Client: The target is a PRC-barrel domain-containing protein from Cytophagales: MSSPVLRRLRDLPSFELVASDPDPRGWTVRGSDGQALGTVYELLADPVSQQILYLDVLLESGLPGVPAPLPHTEQRILLPLAAVHLDTEGSSVFVTALNRETVHAYPPFIDFMLPPEFEAEMREKLGMSS

The starting minibinder is: DLEIQVTQRSPDRVYLEVLAGRRINEREARRLARRGWRQWRRENPREARREFRGWRVSSLQASRDIGYILAYLRPA

The two are predicted to dock like this:
Amino acid sequence: MSSPVLRRLRDLPSFELVASDPDPRGWTVRGSDGQALGTVYELLADPVSQQILYLDVLLESGLPGVPAPLPHTEQRILLPLAAVHLDTEGSSVFVTALNRETVHAYPPFIDFMLPPEFEAEMREKLGMSS
Amino acid sequence: DLEIQVTQRSPDRVYLEVLAGRRINEREARRLARRGWRQWRRENPREARREFRGWRVSSLQASRDIGYILAYLRPA
């Protein structure tokens, strides 16, 4: 059985951002302390609703509590769009629920085959009500 | 040969990471996670008995192109 599947924006050739909406790919992601956590690598959308739901964030190397990755792997996380604040003037994404000392406890994102409880775990670490 | 590590991110969240270093499919990812868990326990029998008695591989994520698997370890 297939799981619900998010799609990368790059894999949705008919998807277009509305001209007035920001495109945060490449922006720095910052935590509650204003310090960088990583960079927005990609946007993930629901292909049925065509809504952007998550930012796919590539974490900086060397963050406290994040173990050295296995060779040729990267440390990425997903941030729900509802959990962030976009600062277009500063090209920054703020996630107040996380910082450099706490992001290690946030569930990592690899790619396909997401666990069924993945969203609930993300919401828990972001302090979001269900 | 599998590269394997067990990483505890919090008291109730432990991951098994397995890297096969080759392309895999979904069925292989599940099988390799279980094989990796058995192999880690054989190589770490004291820790497995003391810390993880009765624990099992649960949900997982995987990168197909390099055969990288991150699986949750949970009590039975």

Consultant: All structures and binding effects here are computed estimates, untested by experiment.

Client: What happens with binder edits Thr7Arg, Arg64Ala and Arg74Val?

Consultant: The variant is predicted to bind worse. On strand 1, Arg7 adds a hydrogen bond to the target's Ala68 backbone, and loop residue 64 still meets target Phe112. On strand 4, however, Val74 gives up a salt bridge to target Glu117, which may outweigh the gain.

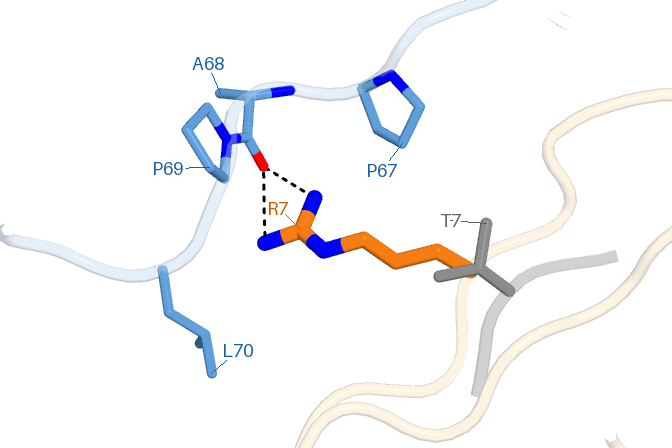
Thr7Arg near target Pro67 and Ala68, with the old side chain gray, the new one orange and target residues blue. Each close-up shows one of several predicted models, with close polar atoms joined by dashes; the text counts only contacts that most of the models share.

Client: And Asp1Gly, Trp55Tyr and Tyr68Arg?

Consultant: Predicted affinity is about the same, so the parent stays. Positions 1 and 55 make no lasting contact either way. On strand 4, Arg68 keeps tyrosine's packing against target Thr73 and Ile110 and adds a hydrogen bond to the Glu74 backbone, without evident benefit.

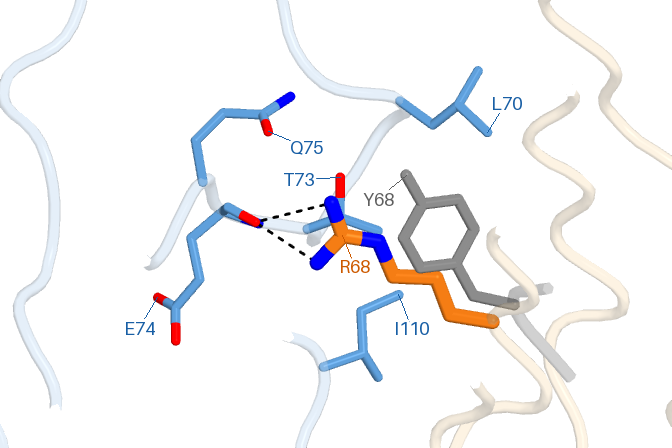
Tyr68Arg beside target Thr73, Glu74 and Ile110.

Client: Suppose Trp55Tyr and Tyr68Arg come with Tyr72Trp instead?

Consultant: The modelled interface improves, and all three edits enter the parent. On strand 4, Tyr72 touched target Pro115 and hydrogen-bonded to Glu121; the broader tryptophan rests against target Glu117. Binder Arg9 and Ser10 gain contacts, while Leu60 and Ala62 lose some. Comparison with the previous variant points to Trp72 as the likely cause.

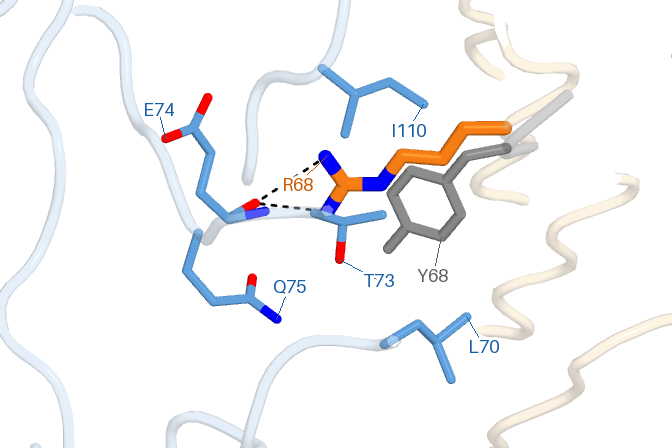
Tyr68Arg among target Leu70, Thr73, Glu74 and Ile110.

Client: What about Glu26Tyr, Arg64Glu and Arg68Gln?

Consultant: Predicted affinity is far lower, and no reliable binding pose emerges. In the parent, helix residue Glu26 touches target Met113, Arg68 bonds to the target's Glu74 backbone, and Arg64 grazes target Asp111. Glu64 might repel that aspartate, but the three effects cannot be separated.

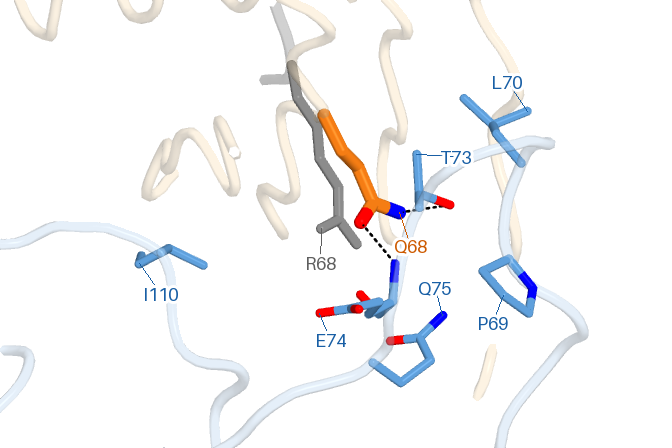
Arg68Gln with target Thr73, Glu74 and Ile110.

Client: How do Thr7Ser, Leu60Ile and Ser63Asp fare?

Consultant: They are predicted to strengthen binding and are carried forward. Ser7 still touches target Pro67. On strand 3, Ile60 remains at the fringe, while Asp63 loses serine's hydrogen bond to target Asp111. Binder Gln5 picks up target Pro67, but other contacts vanish, so the gain has no clear structural explanation.

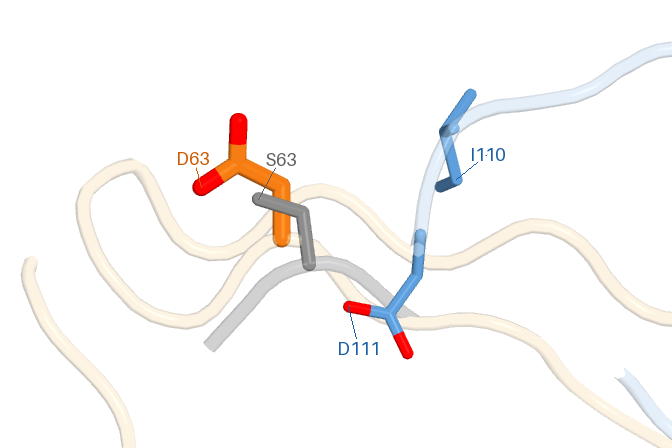
Ser63Asp near target Ile110 and Asp111.

Client: What do Arg13Tyr, Ser59Asn and Leu70Trp do?

Consultant: The modelled interaction gets much weaker, leaving the binder's placement uncertain. On strand 2, Arg13 formed salt bridges with target Glu121 and Glu124, which tyrosine cannot replace. Ser59 hydrogen-bonded to target Glu117, and binder Leu70 lay against target Pro108 and Ile110. Lost charge and crowding are both plausible causes.

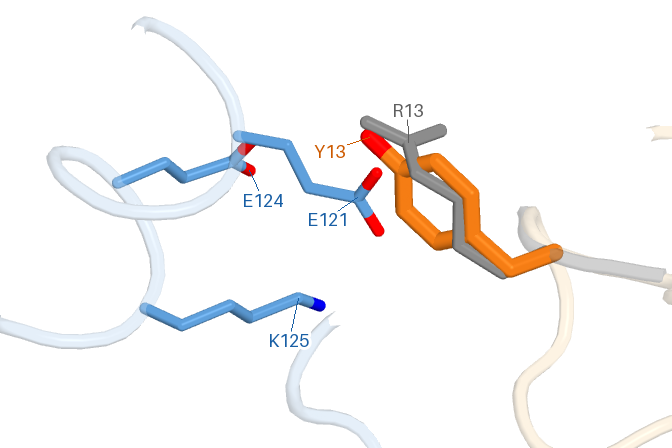
Arg13Tyr, overlaid on the parent's pose, near target Glu121, Glu124 and Lys125.

Client: And Gln5Phe, Glu17Val and Ile60Asp?

Consultant: This variant is predicted to bind far worse, with no dependable pose. Phenylalanine cannot reproduce Gln5's hydrogen bond to the target's Ala68 backbone. Valine may fall short of target Leu70, which Glu17 reached, and Asp60 adds charge near target Pro115. Any of these could contribute.

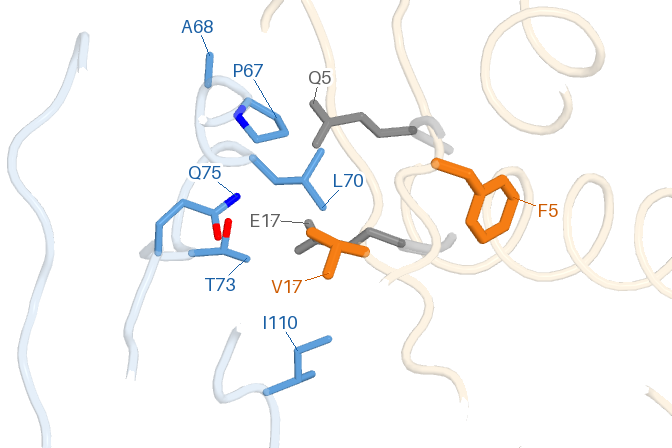
Gln5Phe and Glu17Val with target Pro67, Ala68 and Leu70.

Client: What follows from Arg9Tyr with Ile60Arg?

Consultant: The modelled interface deteriorates sharply, and the new contacts cannot be trusted. From strand 1, Arg9 lay against target Pro67, His104 and Pro108 and hydrogen-bonded to Gln75 and His104. Ile60 only brushed target Pro115, so losing the long, polar Arg9 seems the likelier cause.

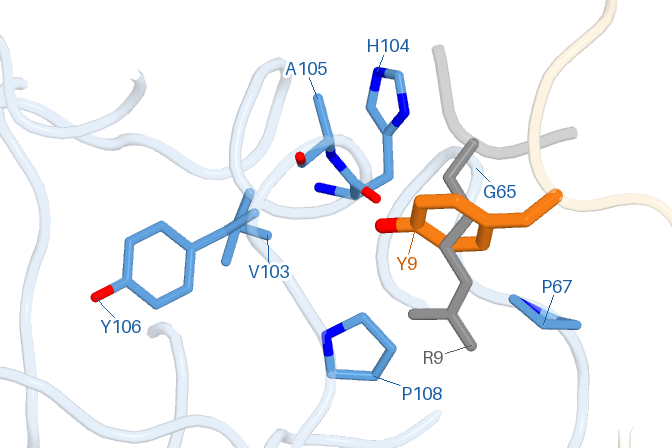
Arg9Tyr, overlaid on the parent's pose, near target Pro67, His104 and Pro108.

Client: How about Gln39Glu, Ser59Gly and Arg68Tyr?

Consultant: Predicted affinity is lower. Helix position 39 has no stable contact either way. Gly59 removes strand 3's hydrogen bond to target Glu117, while Tyr68 keeps its packing but loses the bond to target Glu74. Binder Asp63 also comes close to the like-charged target Asp111. The cost may be shared.

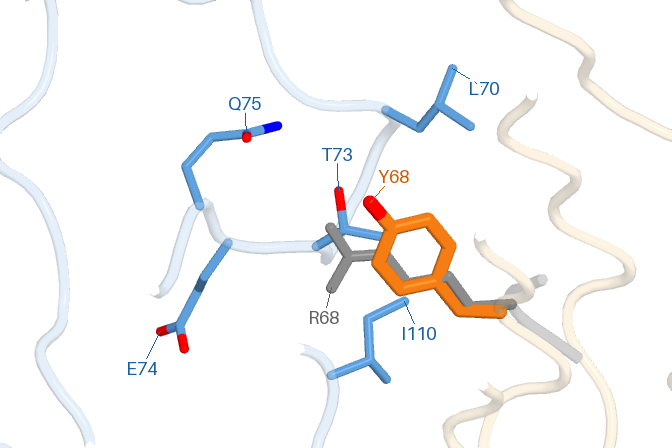
Arg68Tyr beside target Thr73, Glu74 and Ile110.

Client: And Glu17Arg, Arg68Gln and Ile69Met?

Consultant: Together they are predicted to weaken binding. Arg17 stays against target Leu70 and adds a hydrogen bond to Gln75, while position 69 remains marginal. Gln68 drops the bond to target Glu74 and Ser7 slips from target Pro67, though neither loss is clearly responsible.

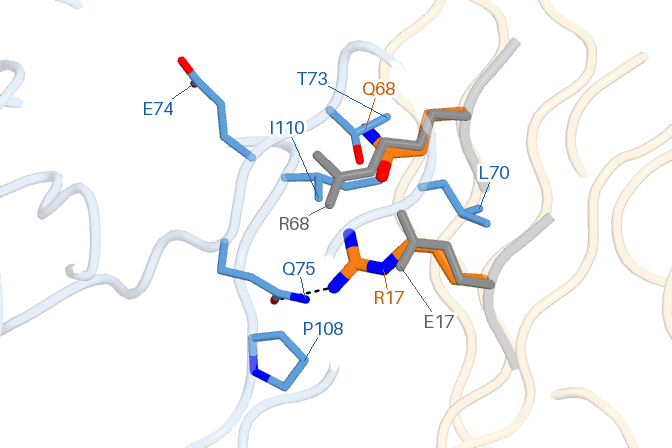
Glu17Arg and Arg68Gln near target Leu70, Glu74 and Gln75.

Client: What if Arg68Tyr is paired with Arg74Val?

Consultant: That variant is predicted to bind better and becomes the parent. Tyr68 covers target Thr73 and Ile110 without the Glu74 bond. Arg74 had already lost its starting salt bridge, so valine now sacrifices no steady contact. Binder Ser10 gains target Ala105, Glu17 bonds to target Gln75, and Trp72 reaches target Glu121, although some packing elsewhere goes. Neither edit is isolated, but the earlier setback with Tyr68 may have come from its companions.

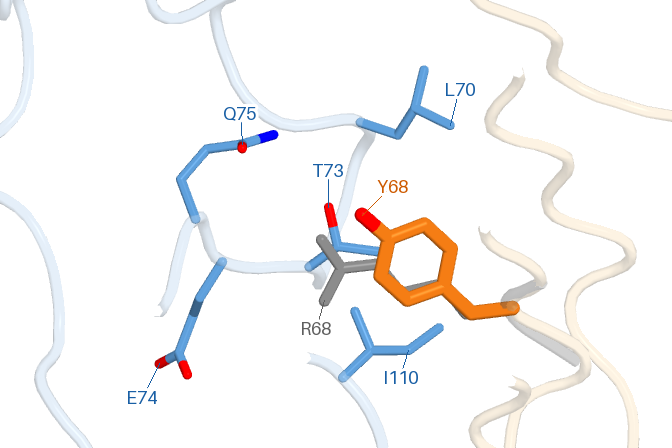
Arg68Tyr among target Thr73, Glu74, Gln75 and Ile110.

Client: What comes of Ser7Trp, Gln39Leu and Trp72Lys?

Consultant: Predicted affinity is much lower. Trp7 touches target Val66, Pro67 and Gln75 where serine hardly reached, and position 39 stays uninvolved. Lys72 makes a salt bridge with target Glu121 but loses tryptophan's contact with Phe118. This patch may prefer a broad ring to charge pairing, though the bulky Trp7 could also be at fault.

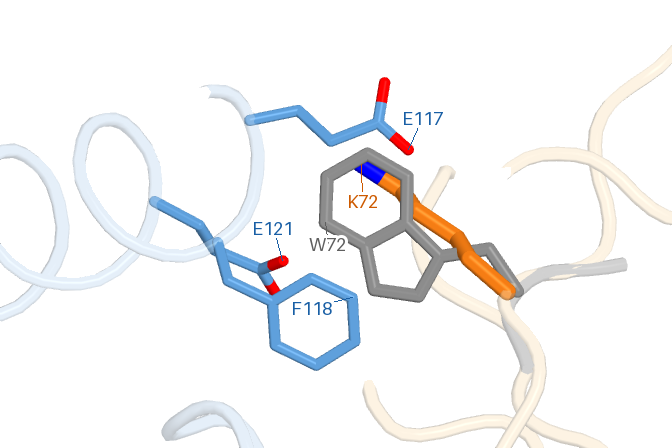
Trp72Lys beside target Glu117, Phe118 and Glu121.

Client: And Leu19Gly with Asp63Ser?

Consultant: The modelled interaction becomes far weaker. On strand 2, Leu19 fitted against target Leu70, Pro71 and Thr73; glycine scarcely reaches the first of these. Position 63 is peripheral before and after, so the missing hydrophobic side chain probably matters most.

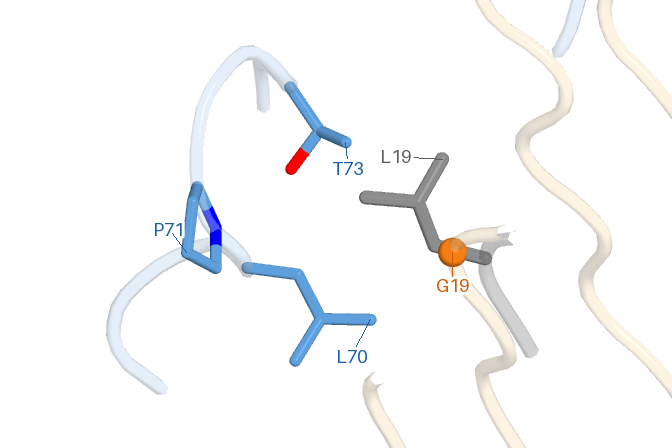
Leu19Gly facing target Leu70, Pro71 and Thr73.

Client: How do Gln5Asn, Arg13Glu and Glu17Phe compare?

Consultant: They are predicted to weaken binding greatly. The shorter Asn5 loses its packing and moves its hydrogen bond from the target's Ala68 backbone to Pro69. Phe17 trades the bond to target Gln75 for nonpolar contacts. Glu13 pairs with target Lys125 but puts negative charge beside Glu121, arginine's former partner, so repulsion may add to the losses.

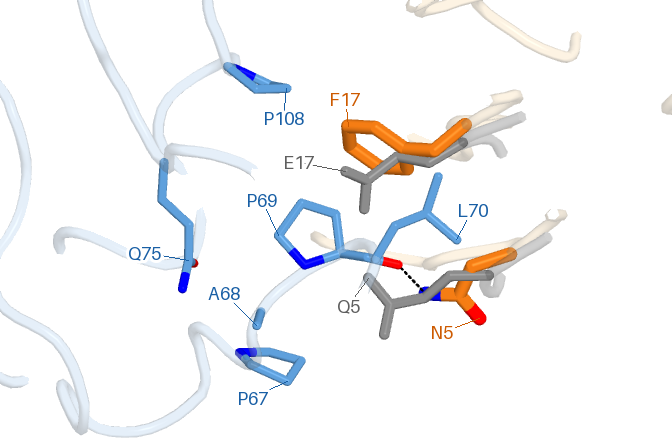
Glu17Phe and Gln5Asn near target Ala68, Pro69, Leu70 and Gln75.

Client: What about Arg9Leu and Ile60Phe?

Consultant: The variant is predicted to bind much worse. Leu9 only skims target Pro67 and His104, lacking arginine's hydrogen bonds, while Phe60 stays as peripheral as isoleucine. Position 9 again looks responsible, although position 60 changes alongside it both times.

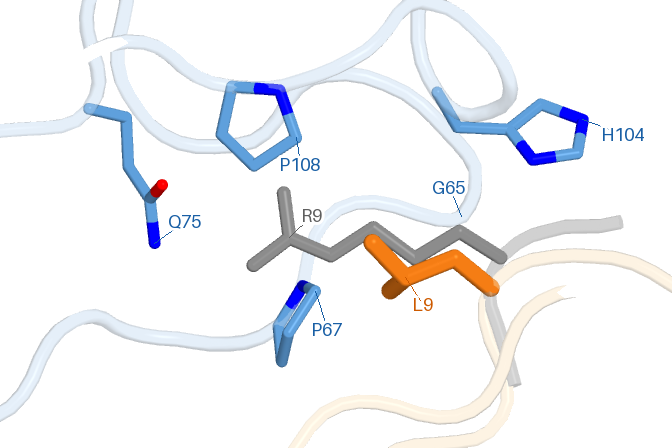
Arg9Leu with target Pro67, Gln75, His104 and Pro108.

Client: And Glu3Trp, Ser10Tyr and Arg13Val?

Consultant: The modelled interface deteriorates severely, with no credible pose. On strand 1, Glu3 touched target Pro71 and Ser10 touched target Ala105, where large rings may not fit. Val13 also cannot keep the salt bridge to target Glu121.

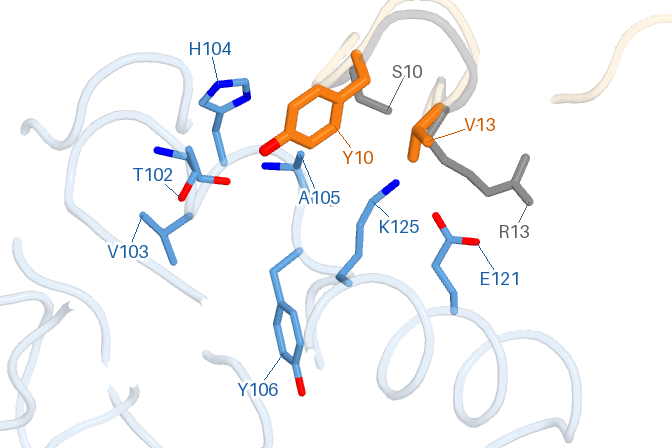
Ser10Tyr and Arg13Val, overlaid on the parent's pose, near target Ala105 and Glu121.

Client: Which design comes out best?

Consultant: The one carrying Thr7Ser, Trp55Tyr, Leu60Ile, Ser63Asp, Tyr72Trp and Arg74Val, with position 68 back to tyrosine. Its interface is confidently modelled, and it is predicted to bind far better than the start: DLEIQVSQRSPDRVYLEVLAGRRINEREARRLARRGWRQWRRENPREARREFRGYRVSSIQADRDIGYILAWLVPA

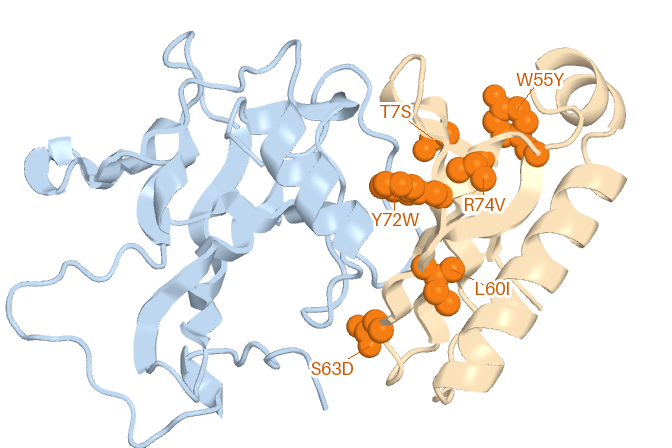
The final complex, with the target pale blue, the binder pale orange and side chains that differ from the start as orange spheres.

Client: So what does this target want from a binder?

Consultant: The predictions favor a sheet with substantial nonpolar side chains: Leu19 against target Leu70 and Pro71, Tyr68 against target Thr73 and Ile110, binder Tyr15 and Leu70 against target Pro108 and Phe118, and Trp72 across the target helix at Glu117, Phe118 and Glu121.

They also favor polar partners: Gln5 and Gln61 for the target's loop backbone, Arg9 and Glu17 for target Gln75, Ser59 for target Glu117, and a positive Arg13 for target Glu121.

Since edits come in groups, these roles are inferences. They argue against replacing Arg9 or Arg13, stripping the side chain at 19 or 59, or trading the ring at 72 for a charge. An extra hydrogen bond or salt bridge does not by itself ensure higher predicted affinity.